# Reading a Nanobody Interface with a DUF86 Domain-Containing Protein

The target, a bacterial DUF86 domain-containing protein: MARGPRLGPIGDAVTQIQSFVRGQSREDFCRDAKTVKAVMADLAVIGEAAGHIPDDVISSHPEVPWALMKAMRNRIVHVYFDVDPRIVWDTLQQDLPVLVEALRRLLEASGSSGDS

The starting binder, a nanobody of 126 residues: QVQLVESGGGLVQAGGSLRLSCAVSGRTSGFRAVGWFRQAPGKEREFVATIYWSGGSTLYADSVKGRFTISRDTAKNMVFLQMNSLKIEDTALYYCAVVPLFGLYDPYDEDSYPYWGQGTQVTVSS

Predicted starting complex, target first:
């Protein structure tokens, strides 16, 4: 009956990122190579999972940057050894809240009310 | 599918002011940042200023700091560059460019901007 999108991995990765960086300043994050790598891994999970979202969900929710999320996975693989942690931090601060709000609305529209 | 249209360029005397506008349109995603770059004849294109869409934080090249102000109108998807105390060295073709959401892009690096306008000419005369 419920044929909603497979959003679990995206939501789980977002939650992990938020947990990893909780309480950190920009400077704390940039000095914490382990956390930077963990965040990059979860961004790649988000991008990979975005590639599995059904086309009808993508078309119905153009406010979510599905194509950009999918492309992000490939970008991460390309820059894996030489990422500037400031750029990663900017992505978290500027883009992640937009994704969080979009996912919240998507789950509410599909009738899902469980934990993410 | 982002389109950018610059306007407001022209001829101005040294010490004068101009205000550039950039209208950003697109259907699928919001913007992380909108930046201005410029290219003088025979020179490489260089960073001028950028503004983050969500929080309004700004970045400026040292050469324009204190003279130029970048601002945005989120309701109209427009970005403005107020250029004061113009110098002959500010003569260039000025481009706006956009970083969409979810880019791992460096705002100072032109190669990090996937979408560009056609440019608007600013000519500063003595």
């Amino acid at each position: 009956m419920a044929r909603g999108p497979r959003l679990g991995p995206i939501g789980d990765a977002v939650t992990q990122i938020q947990s990893f960086v909780r309480g950190q300043s920009r400077e704390d994050f940039c000095r914490d190579a382990k956390t930077v790598k963990a965040v990059m891994a979860d961004l790649a999970v988000i991008g990979e999972a975005a590639g599995h979202i059904p086309d009808d969900v993508i078309s119905s929710h153009p406010e979510v940057p599905w194509a950009l999320m999918k492309a992000m996975r490939n970008r991460i693989v390309h820059v894996y050894f030489d990422v500037d942690p400031r750029i990663v931090w900017d992505t978290l601060q500027q883009d992640l809240p937009v994704l969080v709000e979009a996912l919240r609305r998507l789950l509410e529209a599909s009738g899902s009310s469980g934990d993410s | 599918q982002v389109q950018l249209v610059e306007s407001g360029g022209g001829l101005v005397q040294a010490g004068g002011s101009l205000r550039l506008s950039c209208a950003v349109s697109g259907r699928t995603s919001g913007f992380r940042a909108v930046g201005w770059f410029r290219q003088a004849p025979g020179k490489e294109r260089e960073f001028v200023a950028t503004i983050y869409w969500s929080g309004g934080s700004t970045l400026y090249a040292d050469s324009v700091k204190g003279r130029f102000t970048i601002s945005r109108d989120t309701a109209k998807n427009m970005v403005f560059l107020q250029m004061n105390s113009l110098k002959i060295e500010d003569t260039a073709l000025y481009y706006c460019a956009v970083v969409p959401l979810f880019g791992l892009y460096d705002p100072y690096d032109e190669d990090s901007y996937p979408y560009w306008g056609q440019g608007t000419q600013v000519t500063v005369s003595s």

The site is mostly helical. Target Met69, Met72, Ile76 and Leu99 offer hydrophobic surface, while target Arg75, Asp90, Gln94 and Asp95 offer polar partners. The nanobody meets them with its CDR3 loop, from Pro100 to Asp106, along with Arg32 of CDR1 and Tyr52 of CDR2. Numbering runs sequentially along each chain and follows no antibody scheme.

Every structure here is modelled, and every verdict on binding is a prediction drawn from that model, not a measurement. Each design makes a substitution in the baseline, the best binder so far.

## Design 1: Arg32Tyr

Q: Is any binding penalty predicted for Arg32Tyr?

A: Yes, a penalty, so Arg32 stays. This arginine rests against target Gln94 and forms a salt bridge with target Asp95. The tyrosine variant cannot be placed with confidence, plausibly because a neutral ring cannot replace that charge pairing.

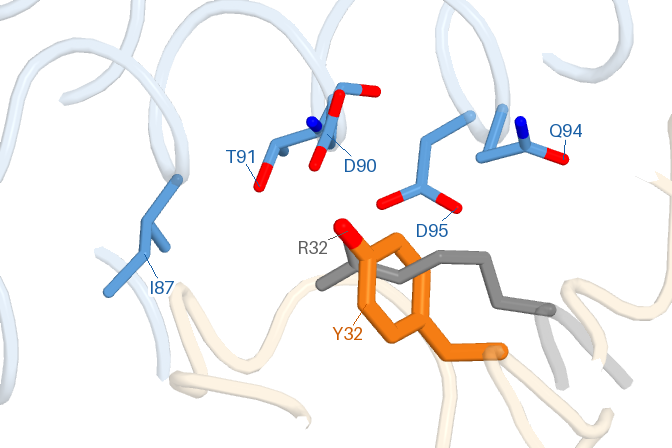
Arg32Tyr, with the old side chain in gray, the new one in orange, and target residues including Asp90, Gln94 and Asp95 in blue. In every panel, a dashed line is a polar contact in that particular model; the text follows the consensus of the predictions, so the two can differ.

## Design 2: Phe102Tyr

Q: Is Phe102Tyr expected to bind worse than the baseline?

A: Yes, far worse. Binder Phe102 nestles among target Pro65, Leu68, Met69, Met72, Asp95 and Leu99, with a backbone hydrogen bond to Asp95. Tyrosine yields no reliable pose. Its added hydroxyl is probably costly to bury in such greasy surroundings.

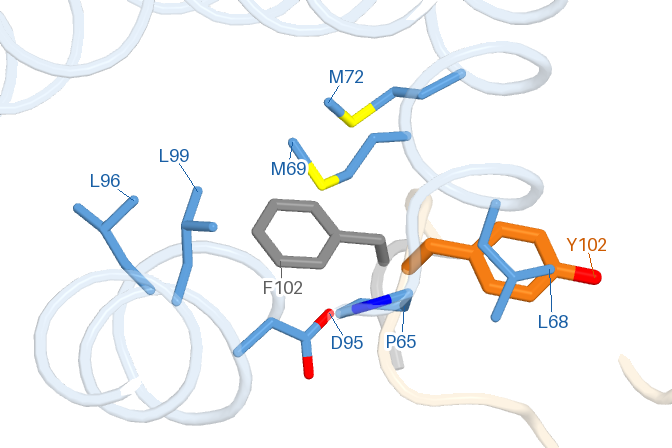
Phe102Tyr laid onto the earlier design's pose, among target residues including Met69, Met72 and Leu99.

## Design 3: Pro100Leu

Q: Where does Pro100Leu stand against the baseline in predicted binding?

A: Ahead, and it becomes the baseline. Both side chains lie against target Leu68. Elsewhere, binder Arg32 trades its contact with target Gln94 for contact with Asp90 and a hydrogen bond to that residue's backbone, while binder Leu104 leaves target Ile87. Leucine may cover its hydrophobic partner better, or removing proline's rigid ring may let CDR3 settle differently.

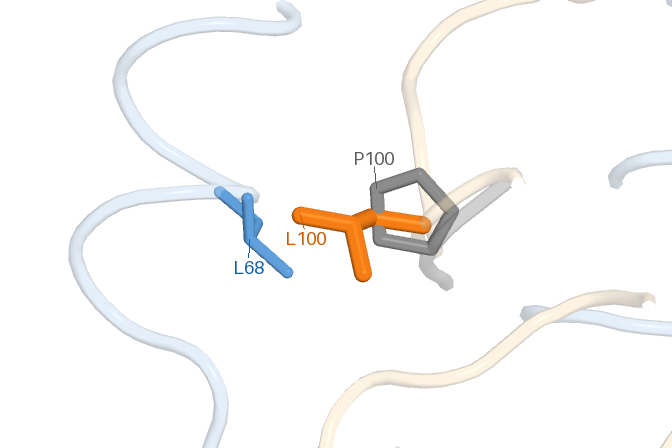
Pro100Leu beside target Leu68.

## Design 4: Tyr105Arg

Q: Would swapping the baseline for Tyr105Arg improve modelled binding?

A: No, it is a large setback. Tyr105, in the binder's CDR3, only grazes target Ile87, yet with arginine the model finds no convincing arrangement. So slight a contact does not explain the loss.

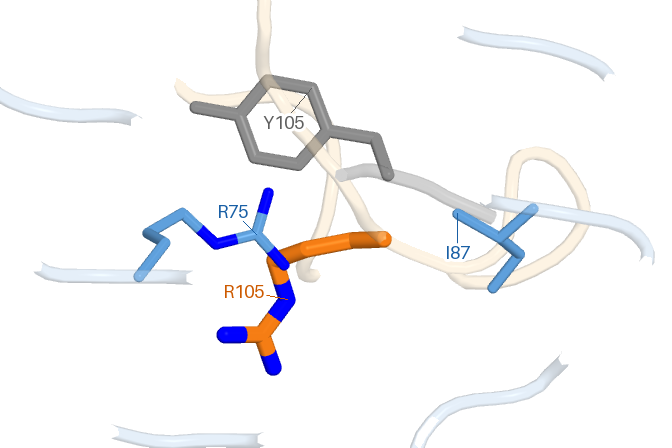
Tyr105Arg with target Arg75 and Ile87.

## Design 5: Leu104Val

Q: Does Leu104Val carry a computed binding penalty?

A: Yes, a heavy one. Binder Leu104 presses against target Arg75, Ile76 and Thr91, whereas the valine variant has no dependable pose. Valine is also hydrophobic, but it is shorter and branches next to the backbone, so it may fail to reach this surface.

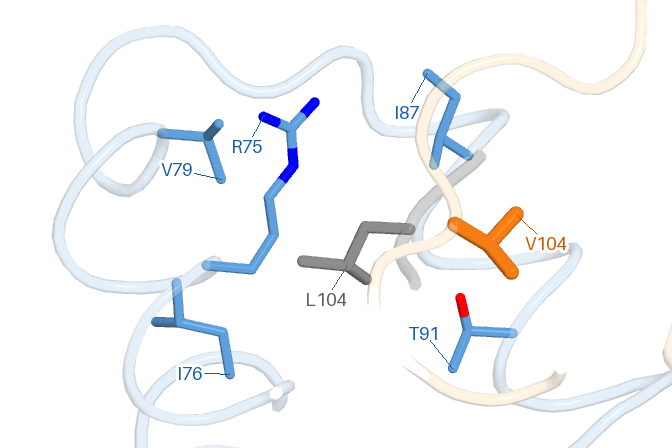
Leu104Val laid onto the earlier design's pose, near target Arg75, Ile76 and Thr91.

## Design 6: Leu104Trp

Q: Is Leu104Trp predicted to bind worse than the baseline?

A: Yes, much worse. Replacing the leucine that meets target Arg75, Ile76 and Thr91 again leaves the complex uncertain. With both a smaller and a larger hydrophobic residue losing, this spot seems to select for size and shape.

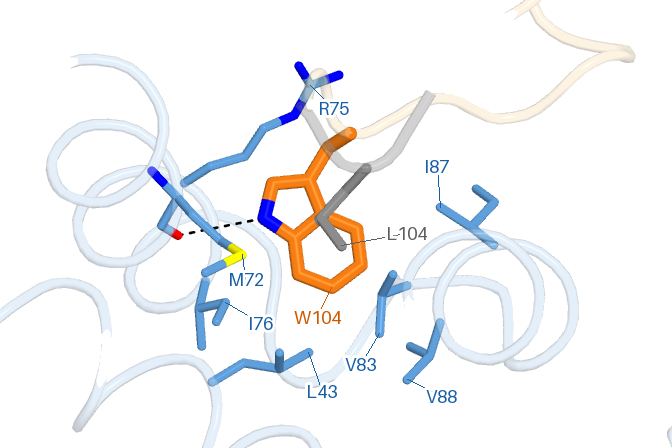
Leu104Trp amid target residues including Met72, Arg75, Ile76 and Ile87.

## Design 7: Leu101Tyr

Q: Where does the model put Leu101Tyr relative to the baseline?

A: Far behind. Binder Leu101, in CDR3, leans on target Asp95 and Val98, and no trustworthy pose emerges with tyrosine. A long, flat ring may fit poorly where a branched aliphatic chain meets the target's valine.

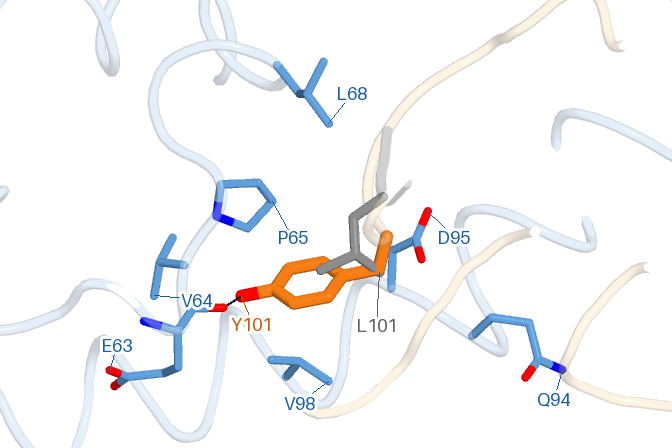
Leu101Tyr with target residues including Pro65, Asp95 and Val98.

## Design 8: Arg32His

Q: Would adopting Arg32His improve predicted binding?

A: Yes, it is an improvement, and it is carried forward. Arginine touches target Asp90 and Asp95, with a hydrogen bond to the backbone of the first and a salt bridge to the second. Histidine touches both, adds target Gln94 and hydrogen-bonds to Asp95. A compact ring that retains a polar link apparently more than repays the lost bonds.

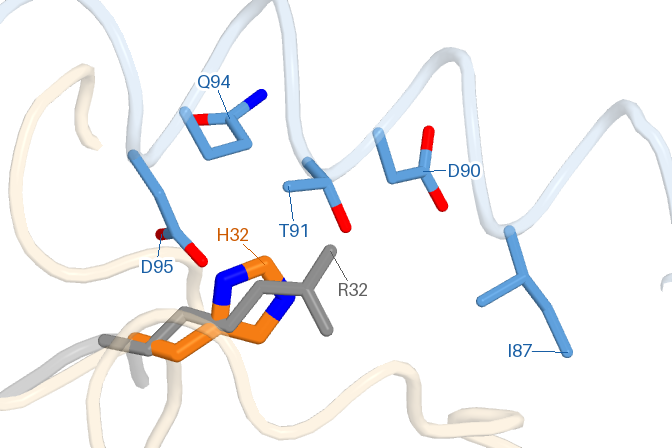
Arg32His beside target Asp90, Gln94 and Asp95.

## Design 9: Gly103Glu

Q: Should we expect a binding penalty from Gly103Glu?

A: Yes, the model predicts one. Binder Gly103, in CDR3, just brushes target Arg75. Glutamate makes a backbone hydrogen bond to that arginine, but no salt bridge appears. The contacts do not explain the decline, though the loop may need glycine's flexibility.

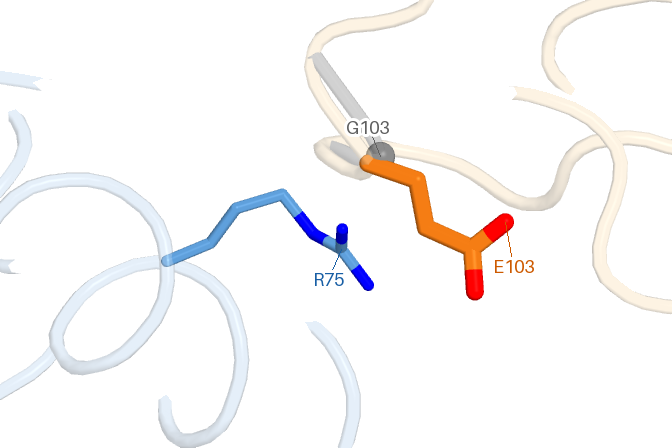
Gly103Glu next to target Arg75.

## Design 10: Phe102Trp

Q: Is Phe102Trp a worse binder than the baseline in the model?

A: Yes, by a wide margin. Binder Phe102 now contacts target Pro65, Met69, Met72, Thr91, Asp95 and Leu99. The tryptophan variant cannot be positioned reliably, which suggests that its double ring is the wrong size or shape for this pocket.

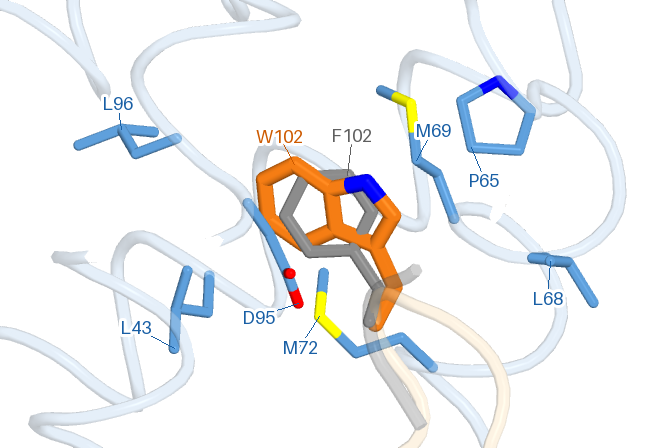
Phe102Trp among target residues including Pro65, Met69, Met72 and Asp95.

## Design 11: Tyr52Ser

Q: How does Tyr52Ser compare with the baseline in computed binding?

A: It falls far behind. Binder Tyr52 hydrogen-bonds to target Asp90 and lies against Gln94, while serine leaves the pose unresolved. Serine keeps a hydroxyl, but the ring probably supplies both the reach to deliver that group and a surface for packing.

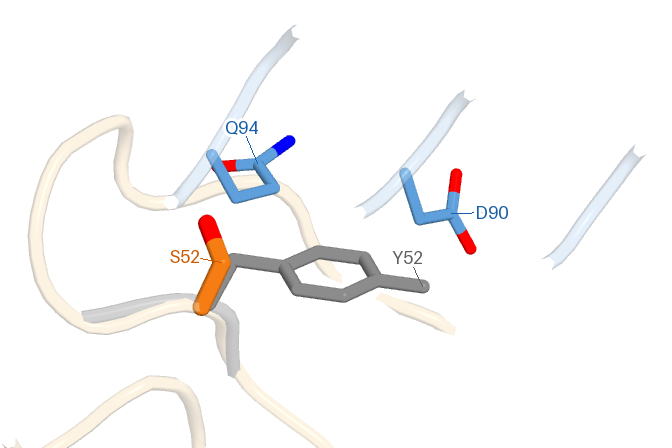
Tyr52Ser laid onto the earlier design's pose, with target Asp90 and Gln94.

## Design 12: Ser57His

Q: Would switching to Ser57His strengthen expected binding?

A: No, it is a setback. At this CDR2 position, serine and histidine alike make only glancing contact with target Gln94, so the contacts offer no reason for the difference.

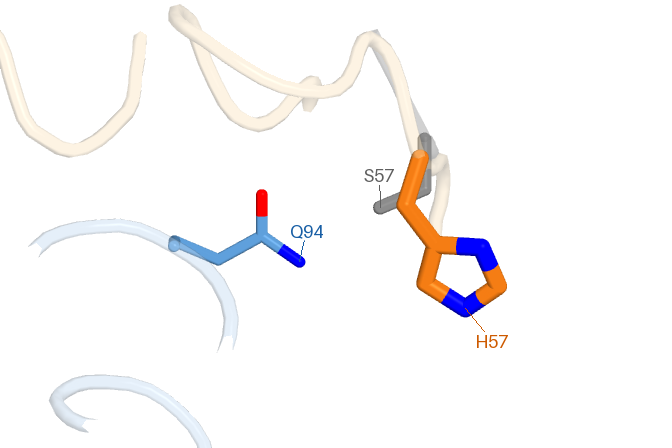
Ser57His near target Gln94.

## Design 13: Tyr105Arg

Q: On the present baseline, is any binding penalty predicted for Tyr105Arg?

A: None; it is a large bonus, and this becomes the baseline. Tyrosine skims target Ile87, whereas arginine lies against target Arg75. Arginines can stack, but their like charges also repel, so this contact is an incomplete explanation.

The same substitution loses heavily in Design 4, and the only sequence difference is binder His32 in place of Arg32. Its effect therefore seems to depend on the background, although variability in the prediction may contribute.

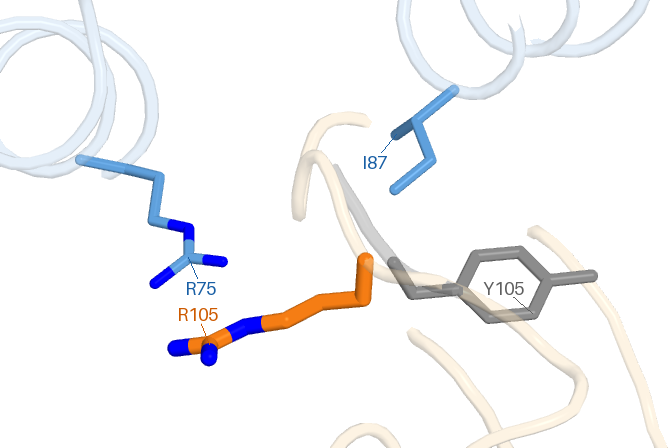
Tyr105Arg alongside target Arg75 and Ile87.

## Design 14: Phe102Ile

Q: Is modelled binding worse with Phe102Ile than with the baseline?

A: Yes, far worse. Binder Phe102 keeps its partners in this baseline and also reaches target Leu96. Isoleucine gives no credible pose, perhaps because a shorter, branched chain cannot span the surface that the ring covers.

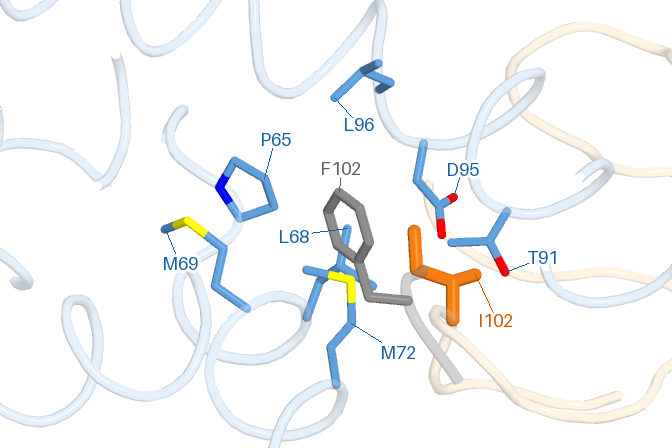
Phe102Ile with target residues including Met69, Met72, Thr91 and Leu96.

## Design 15: Phe102Leu

Q: Where does Phe102Leu stand relative to the baseline in predicted binding?

A: Far behind. Leucine replaces the ring held among target Met69, Met72, Leu96 and Leu99, and the binder's placement becomes uncertain. Taken with tyrosine, tryptophan and isoleucine, this points to a pocket suited to a flat, nonpolar ring of phenylalanine's size.

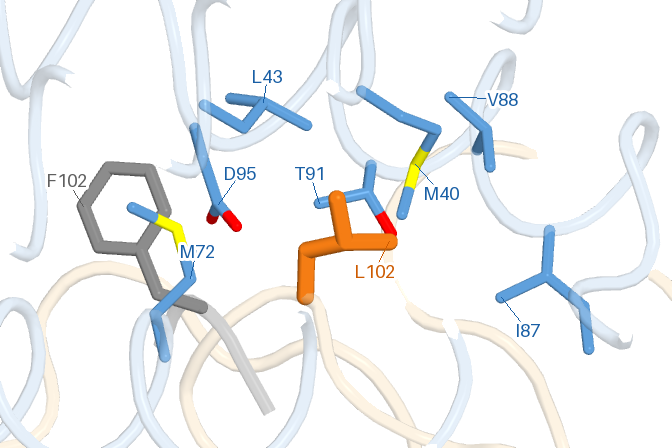
Phe102Leu with target residues including Met72, Thr91 and Asp95.

## Design 16: Ser57Gln

Q: Would trading the baseline for Ser57Gln improve computed binding?

A: No, it is a severe setback. Binder Ser57 hardly meets target Gln94, yet glutamine produces no assured pose. Again the contacts give no explanation. Both replacements tried here are larger than serine, so room may be limited.

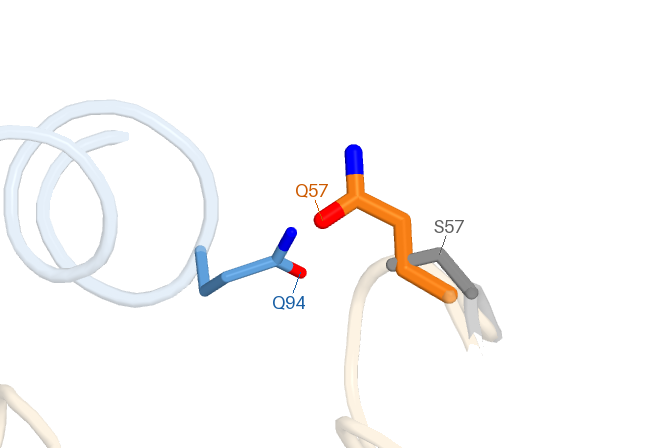
Ser57Gln laid onto the earlier design's pose, near target Gln94.

## Design 17: His32Tyr

Q: Does the model predict a binding penalty for His32Tyr?

A: Yes, a large one, so His32 stays. Tyrosine keeps histidine's contacts with target Asp90, Gln94 and Asp95 but lacks the hydrogen bond to Asp95. Binder Ser29 and Leu101 both lose target Pro65, and binder Phe102 exchanges target Thr91 for Leu68. Tyrosine trails both arginine and histidine here, which suggests that their polar link to target Asp95 matters.

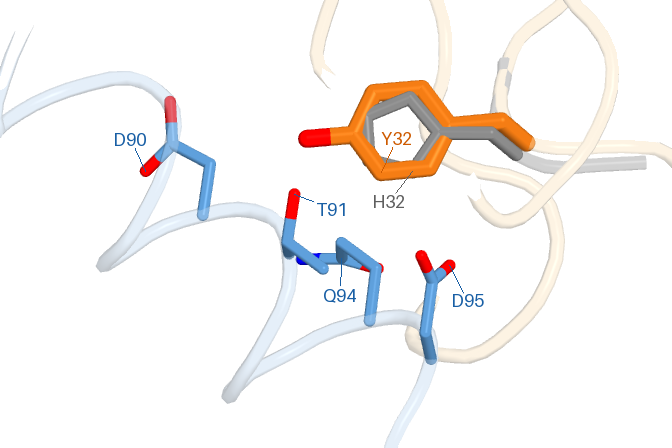
His32Tyr beside target Asp90, Thr91, Gln94 and Asp95.

## The best design

Design 13, carrying Arg32His/Pro100Leu/Tyr105Arg, is the best overall. It is predicted to bind far better than the starting nanobody, and its interface is modelled with confidence.

Its sequence: QVQLVESGGGLVQAGGSLRLSCAVSGRTSGFHAVGWFRQAPGKEREFVATIYWSGGSTLYADSVKGRFTISRDTAKNMVFLQMNSLKIEDTALYYCAVVLLFGLRDPYDEDSYPYWGQGTQVTVSS

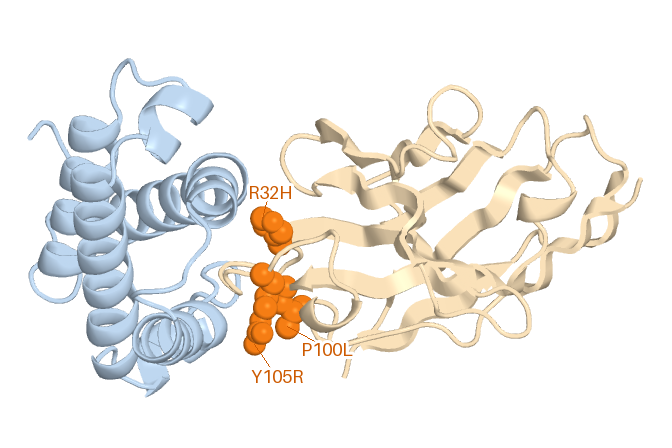
The whole final complex, with the target in pale blue, the binder in pale orange and the Arg32His/Pro100Leu/Tyr105Arg side chains as orange spheres.

## What this target wants

The predictions favor a closely fitted hydrophobic CDR3. At its center, binder Phe102 lies among target Pro65, Met69, Met72, Leu96 and Leu99. Binder leucines flank it: Leu100 on target Leu68, Leu101 on target Pro65, Asp95 and Val98, and Leu104 on target Met72, Arg75, Ile76 and Thr91.

Around that core, they favor side chains that both pack and hydrogen-bond, with binder His32 bonding to target Asp95 and binder Tyr52 to target Asp90. Arginine is favored at binder position 105 in the presence of His32, but not with Arg32, so a rejected substitution can deserve another look once the baseline changes.

In the binder, the predictions argue against resizing Phe102 or Leu104, adding a hydroxyl to Phe102, placing tyrosine at 32 or 101, and shortening Tyr52 to serine. They also favor keeping Gly103 and Ser57 small, since every larger residue tried at those positions lowers predicted binding.